Engineer: The target is a plasmid stabilization protein from an unclassified Helicobacter, or possibly one domain of it: MQLLITDRFEYELSRILVFIAKNNPQNAIDFKNSLMIKLQNTISMPYACRISAKFNQENIREFIFKGYTIIYKITENIELLGIYRDNIWGS

The starting binder is a nanobody: EVQLVESGGGVVQPGGSLRLSCAASGFTLSTHIMYWYRQAAGIERELIAAIDRNGETLYVDSVKGRFTISRDNSENTMYLQMNSLRAEDTGLYYCARFRLIVKVVSPDSWYIWGQGTLVTVSS

Computed backbone of the complex, before any changes:
Amino acid sequence: MQLLITDRFEYELSRILVFIAKNNPQNAIDFKNSLMIKLQNTISMPYACRISAKFNQENIREFIFKGYTIIYKITENIELLGIYRDNIWGS
Amino acid sequence: EVQLVESGGGVVQPGGSLRLSCAASGFTLSTHIMYWYRQAAGIERELIAAIDRNGETLYVDSVKGRFTISRDNSENTMYLQMNSLRAEDTGLYYCARFRLIVKVVSPDSWYIWGQGTLVTVSS
Repeated sequence: MQLLITDRFEYELSRILVFIAKNNPQNAIDFKNSLMIKLQNTISMPYACRISAKFNQENIREFIFKGYTIIYKITENIELLGIYRDNIWGS
Repeated sequence: EVQLVESGGGVVQPGGSLRLSCAASGFTLSTHIMYWYRQAAGIERELIAAIDRNGETLYVDSVKGRFTISRDNSENTMYLQMNSLRAEDTGLYYCARFRLIVKVVSPDSWYIWGQGTLVTVSS
């Protein structure tokens, strides 16, 4: 099972990392490294996280990480759909 | 086939300037968010600047006002203009792009990196 990064996820994560790094680059490094560990655990147990209430589909799951919501889709792989901090996750 | 090649590093005195280049091949640079990172000896790479798909730029506080990121889409090349260089700017400078597919999640697996170009600021 592989991790697939969508354009939307990349864009959203990049903005978050640049924002965090603006004041302290080490905090952005720590955020990235900690998120990678969480994603590695998610790959090993993809159905352990809750079903995303936004999509309400068995294979679309989400978790909270440092105040951000990560949404992913389970197929033969884990597809990262988005990462956002508030309730404004657009379509 | 995706590659990033940095160039333009060198030795310069404090207060000097350098212009780094990041030539991209295997993809269109303007369709991705592009990053500059630097690495001083013995520490992890740190993000210093980014340019998004729309050409909007962001800088960390330690380089803001001194460094300018830009790109030339016709040459598929990103640049970092570094002015008012200081001894603490010494390090290996990398350009980077996110990977679309990550088979193994590890510290460096999120990005495609260039080989780096060395900047030494010393009197």

With both chains numbered sequentially, how does it sit?

Analyst: All structures and binding outcomes here are computed predictions, with no experimental measurement behind them. The binder's CDR3 pairs with a target strand, Leu100 and Val102 making backbone hydrogen bonds to target Ile5 and Leu3. Binder Trp110 lies against target Ile5, Phe9, Leu13, Leu35, Met36 and Leu39, while CDR1 meets the target helix carrying Tyr11 and Ser14.

Engineer: What do the binder substitutions Tyr35Leu and Arg53Tyr do together?

Analyst: Computed binding goes down. Originally, Tyr35 in CDR1 hydrogen-bonds to target Ser14, and Arg53 in CDR2 grazes target Asp7, Glu10 and Tyr11. Losing that hydroxyl or that charge could matter, but the variant cannot be placed reliably, so its contacts are unknown.

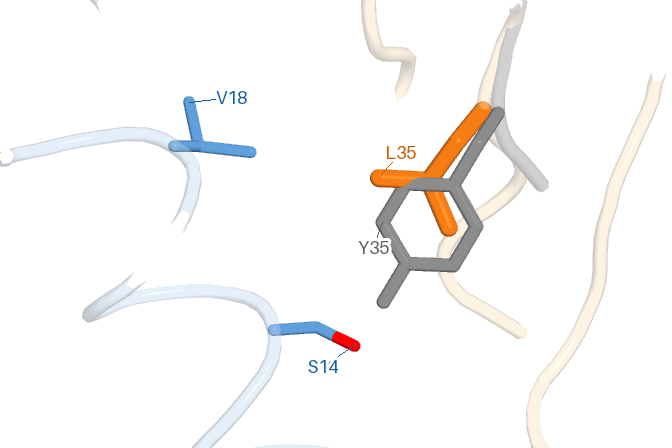
Tyr35Leu beside target Ser14 and Val18, with the old side chain gray, the new one orange and target residues blue. Here and below, any dashes link polar atoms that lie close in one sampled model; the description keeps to bonds found in a majority of the models.

Engineer: Back on the starting design, what about Ile33Met with Pro107Ala?

Analyst: The modelled interface improves, making this the best design so far. In CDR1, Met33 keeps isoleucine's contacts with target Tyr11 and Ser14 and adds Glu10, perhaps through its longer reach. In CDR3, Ala107 gives up proline's backbone hydrogen bond to target Lys32 and only brushes that helix. Both carry forward, though neither can be credited alone.

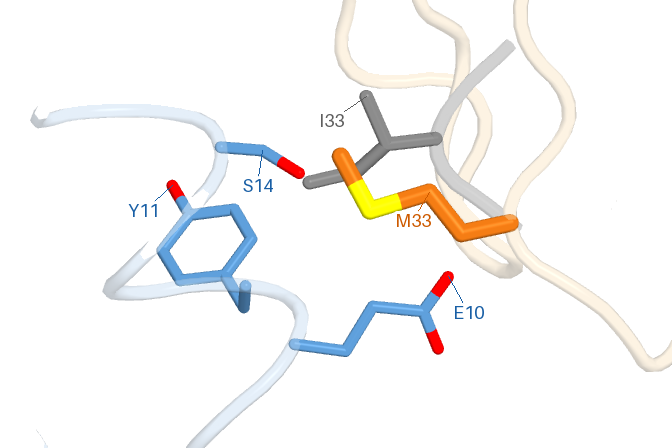
Ile33Met with target Glu10, Tyr11 and Ser14.

Engineer: And adding Tyr59Arg?

Analyst: Predicted affinity is about the same. Either side chain at this CDR2 position only skims target Val18, which probably explains the indifference. Tyr59 stays.

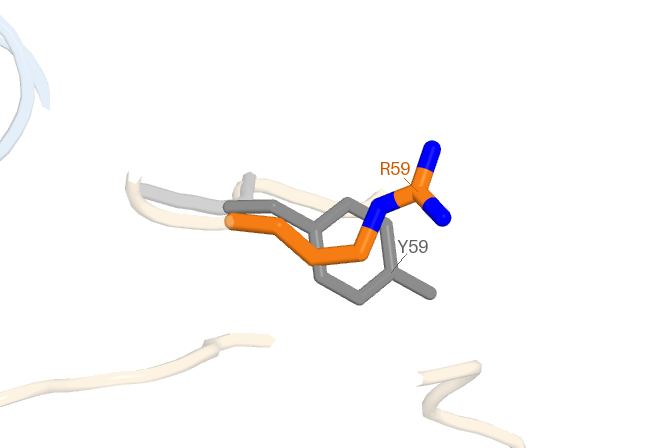
Tyr59Arg, with no target residue near enough to draw.

Engineer: How does Val105Pro fare?

Analyst: It is expected to enhance affinity and joins the best design so far. Valine at this CDR3 position rests against target Met36 and Gln40. Proline keeps both and reaches Ile43, while binder Ala107 settles against target Asn33. The ring may fit this helical surface better while steadying the loop.

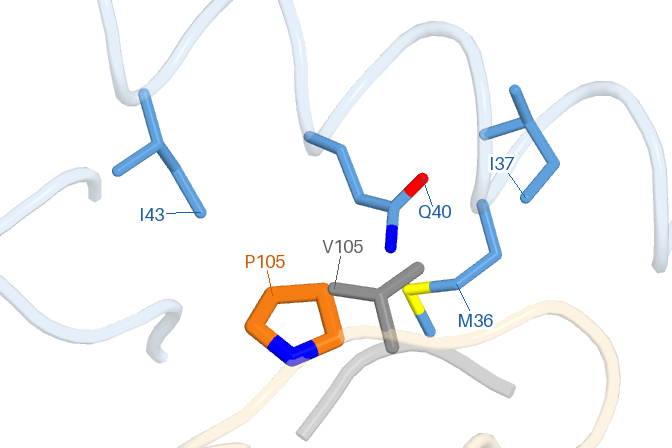
Val105Pro with target Met36, Ile37, Gln40 and Ile43.

Engineer: What happens with Arg99Asn, also in CDR3?

Analyst: Computed binding drops, so Arg99 stays. Both residues have only a glancing contact with target Ile5, which does not explain the result. Binder Trp110 loses a contact with target Leu80, so the effect may be indirect.

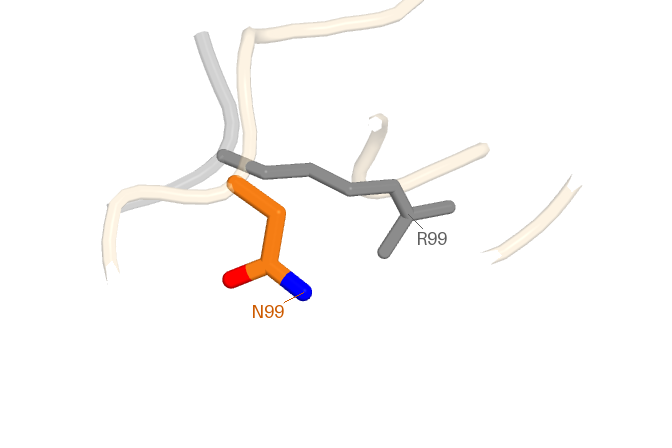
Arg99Asn, with no target residue within drawing range.

Engineer: What if the reversion Met33Ile comes with Ile101Thr?

Analyst: The modelled interface deteriorates sharply, and neither is kept. Ile33 touches target Glu10 and Tyr11 but loses Ser14. Thr101, like isoleucine, lies against target Gln2 and Leu4, though with less nonpolar surface. Binder Trp110 also loses a hydrogen bond to the backbone of target Lys32. Either substitution could be responsible.

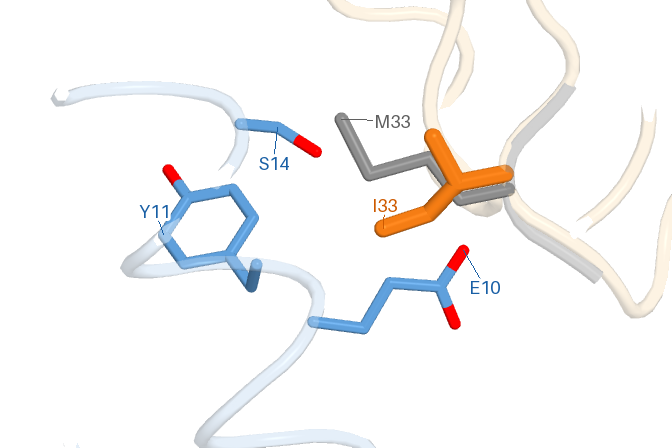
Met33Ile with target Glu10, Tyr11 and Ser14.

Engineer: What about Phe98Met and Leu100Arg in CDR3?

Analyst: Computed binding goes up, and this becomes the best design so far. Arg100 preserves the backbone pairing with target Ile5, adds another hydrogen bond to that backbone, and forms salt bridges with target Asp7 and Glu10. Met98 retains phenylalanine's contacts with target Ile5 and Glu10 but not Leu13. A positive charge plausibly suits this acidic patch, although the gain belongs to the pair.

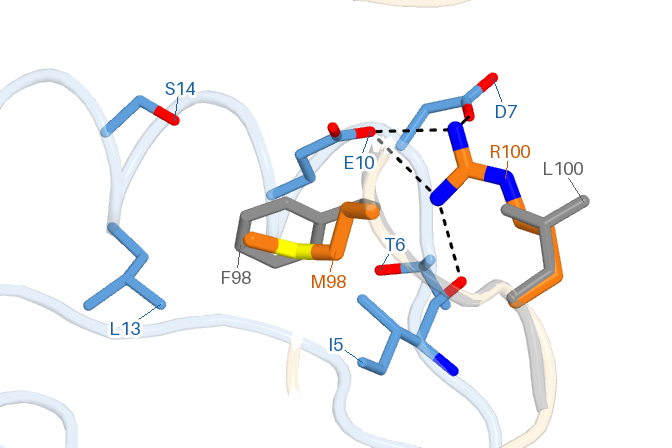
Leu100Arg and Phe98Met with target Ile5, Asp7, Glu10 and Leu13.

Engineer: Further along the loop, what does Lys103Asp do?

Analyst: Computed binding holds roughly steady, and Lys103 remains. Both side chains lie against target Gln2. Aspartate adds a hydrogen bond to it, which may merely replace one to water.

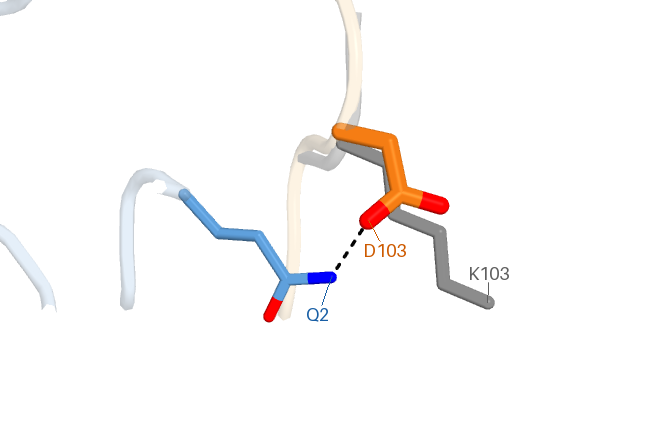
Lys103Asp beside target Gln2.

Engineer: And Val104Ser next door?

Analyst: That is expected to reduce affinity, so it is dropped. Valine has no stable target contact, and serine only grazes target Gln40. Elsewhere, binder Tyr37 loses contact with target Lys32. The local contacts offer no explanation, but valine may help shape the loop.

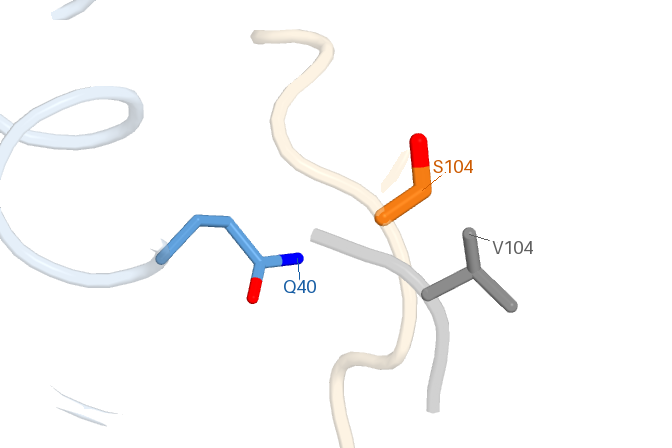
Val104Ser beside target Gln40.

Engineer: How does Arg100Lys compare?

Analyst: Predicted affinity hardly changes, and Arg100 is retained. Lysine keeps the backbone pairing with target Ile5 but lacks the extra hydrogen bond and the salt bridges to target Asp7 and Glu10. Those bonds therefore seem dispensable. A nearby positive charge may suffice, or binder Met98 may account for some of the earlier gain.

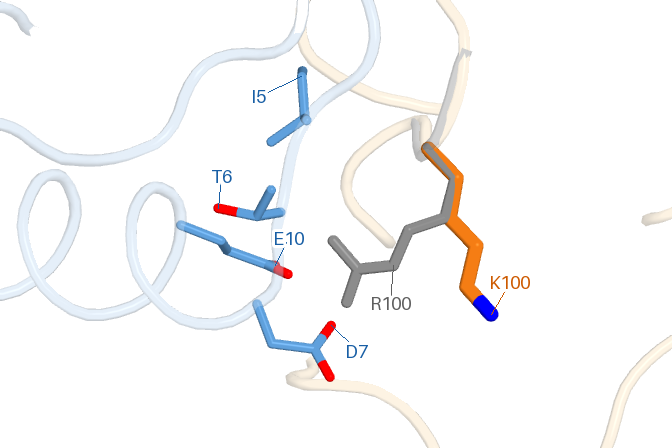
Arg100Lys with target Ile5, Thr6, Asp7 and Glu10.

Engineer: What comes of Trp110Asn?

Analyst: Computed binding goes down steeply. Tryptophan covers the target's hydrophobic patch around Phe9, Leu13 and Leu35 and hydrogen-bonds to the backbone of target Lys32. Asparagine scarcely reaches target Met36, and is presumably too small and polar to replace the ring. Trp110 stays.

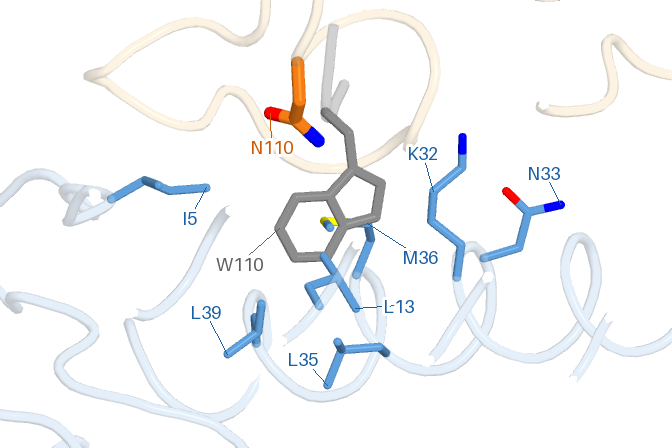
Trp110Asn with target Ile5, Leu13, Lys32, Leu35, Met36 and Leu39.

Engineer: And Tyr35Ala in CDR1?

Analyst: It is expected to reduce affinity greatly and is not kept. In the best design so far, Tyr35 hydrogen-bonds to target Glu10 and Ser14 and leans on Glu10. Alanine makes no lasting contact, suggesting that this helix needs tyrosine's reach and hydroxyl.

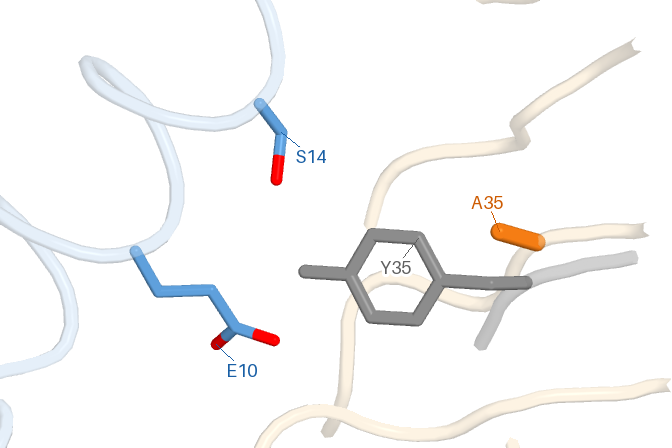
Tyr35Ala with target Glu10 and Ser14.

Engineer: What if Ser109Ala accompanies Trp110Asn?

Analyst: The modelled interface deteriorates, so both are dropped. Ala109 loses serine's faint contact with target Met36, and Asn110 again abandons the hydrophobic patch. The decline is milder than with Trp110Asn alone. New contacts from binder Asp52 to target Tyr11 and binder Val102 to target Ile5 might partly compensate.

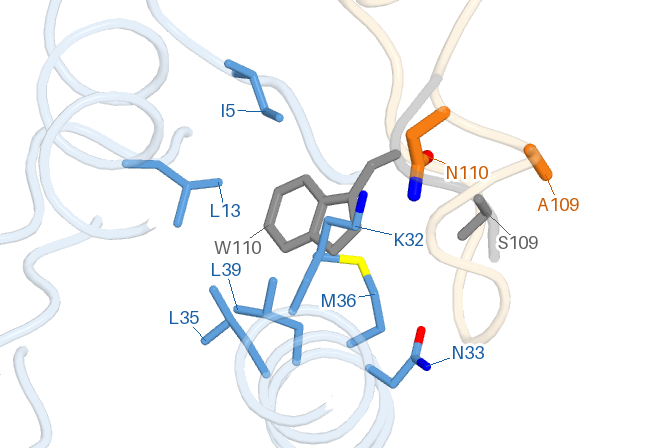
Trp110Asn and Ser109Ala with target Ile5, Leu13, Lys32, Leu35, Met36 and Leu39.

Engineer: What does Pro105Phe do?

Analyst: Computed binding stays about level, and Pro105 remains. Both rings contact target Leu3, Met36, Gln40 and Ile43, though phenylalanine loses a backbone hydrogen bond to Gln40. Nonpolar coverage may thus matter more than proline's rigidity.

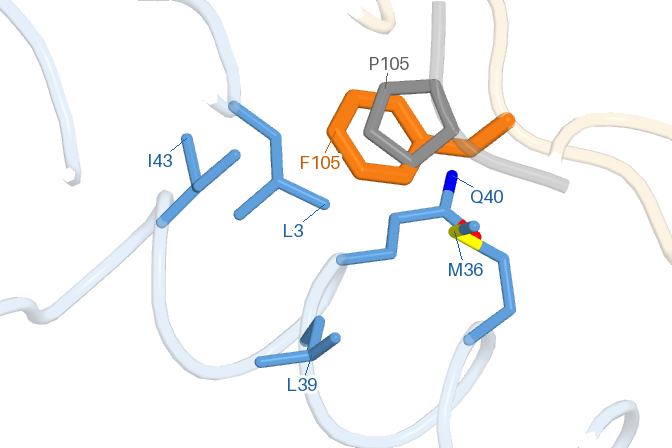
Pro105Phe with target Leu3, Met36, Leu39, Gln40 and Ile43.

Engineer: How about Arg100Pro with Ala107Ile?

Analyst: The modelled interface deteriorates severely, and neither carries forward. Pro100 keeps a backbone bond to target Ile5 but loses arginine's extra hydrogen bond and salt bridges. Binder residue 107 shifts from target Asn33 and Ile37 to Lys32, whose backbone loses its bond with binder Trp110. Lost charge, a constrained strand or added bulk could each contribute.

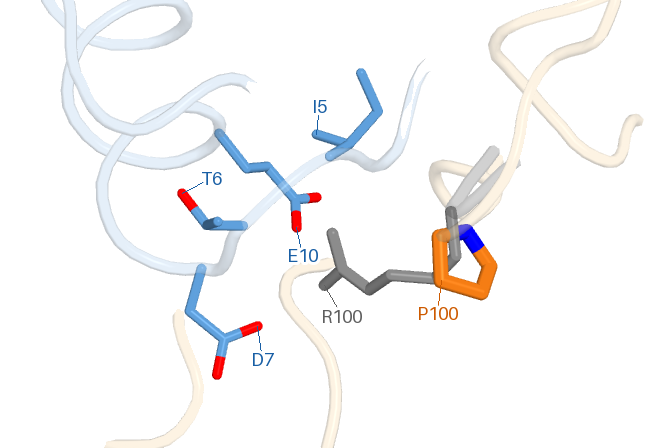
Arg100Pro with target Ile5, Thr6, Asp7 and Glu10.

Engineer: And Lys103Asp combined with Val104Ser?

Analyst: Computed binding goes down, as with Val104Ser alone, so the pair is dropped. Asp103 touches target Gln2 as lysine does, and neither residue at binder position 104 engages the target steadily. Binder Val102 loses its packing against target Leu3, consistent with a disturbed loop.

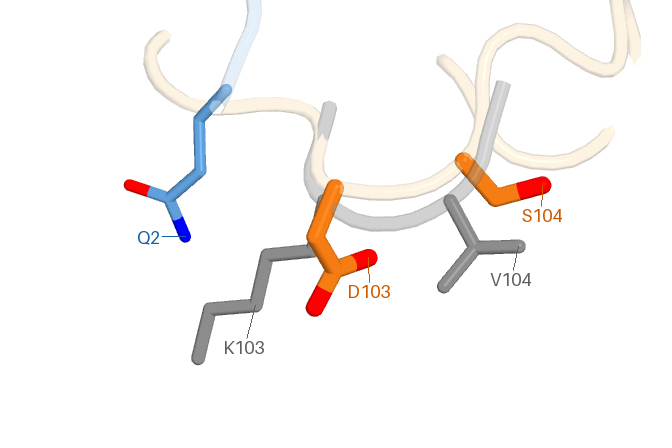
Lys103Asp and Val104Ser with target Gln2.

Engineer: Which design is best overall?

Analyst: The one carrying Ile33Met, Phe98Met, Leu100Arg, Val105Pro and Pro107Ala. Its computed binding is far better than the starting design's, and its interface is predicted with confidence: EVQLVESGGGVVQPGGSLRLSCAASGFTLSTHMMYWYRQAAGIERELIAAIDRNGETLYVDSVKGRFTISRDNSENTMYLQMNSLRAEDTGLYYCARMRRIVKVPSADSWYIWGQGTLVTVSS

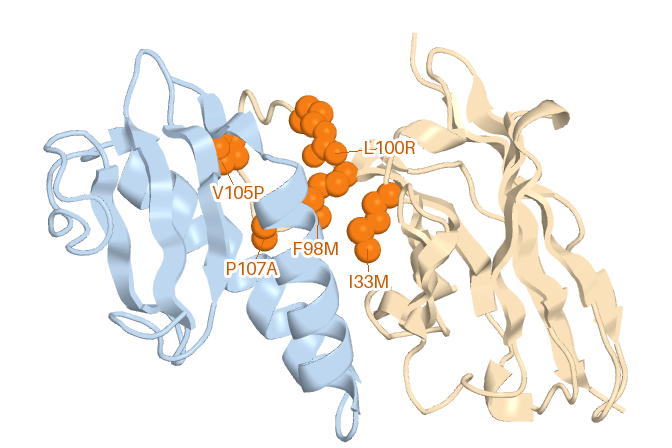
The final complex, with the target pale blue, the binder pale orange and side chains that differ from the start as orange spheres.

Engineer: What does this target want from a binder?

Analyst: The predictions favor a large aromatic, Trp110, on the target's hydrophobic patch, and Tyr35 hydrogen-bonding to target Glu10 and Ser14. They favor binder residues 100 to 102 pairing with the target strand, arginine or lysine at 100 near the acidic patch, and proline or phenylalanine at 105. Binder Met33, Met98 and Ala107 have support only from paired substitutions.

They disfavor small side chains at binder positions 35 and 110, as well as Arg99Asn and Val104Ser, even though those two positions hardly meet the target. Pro100, Thr101 and Ile107 in the binder also warrant caution, although none is assessed alone.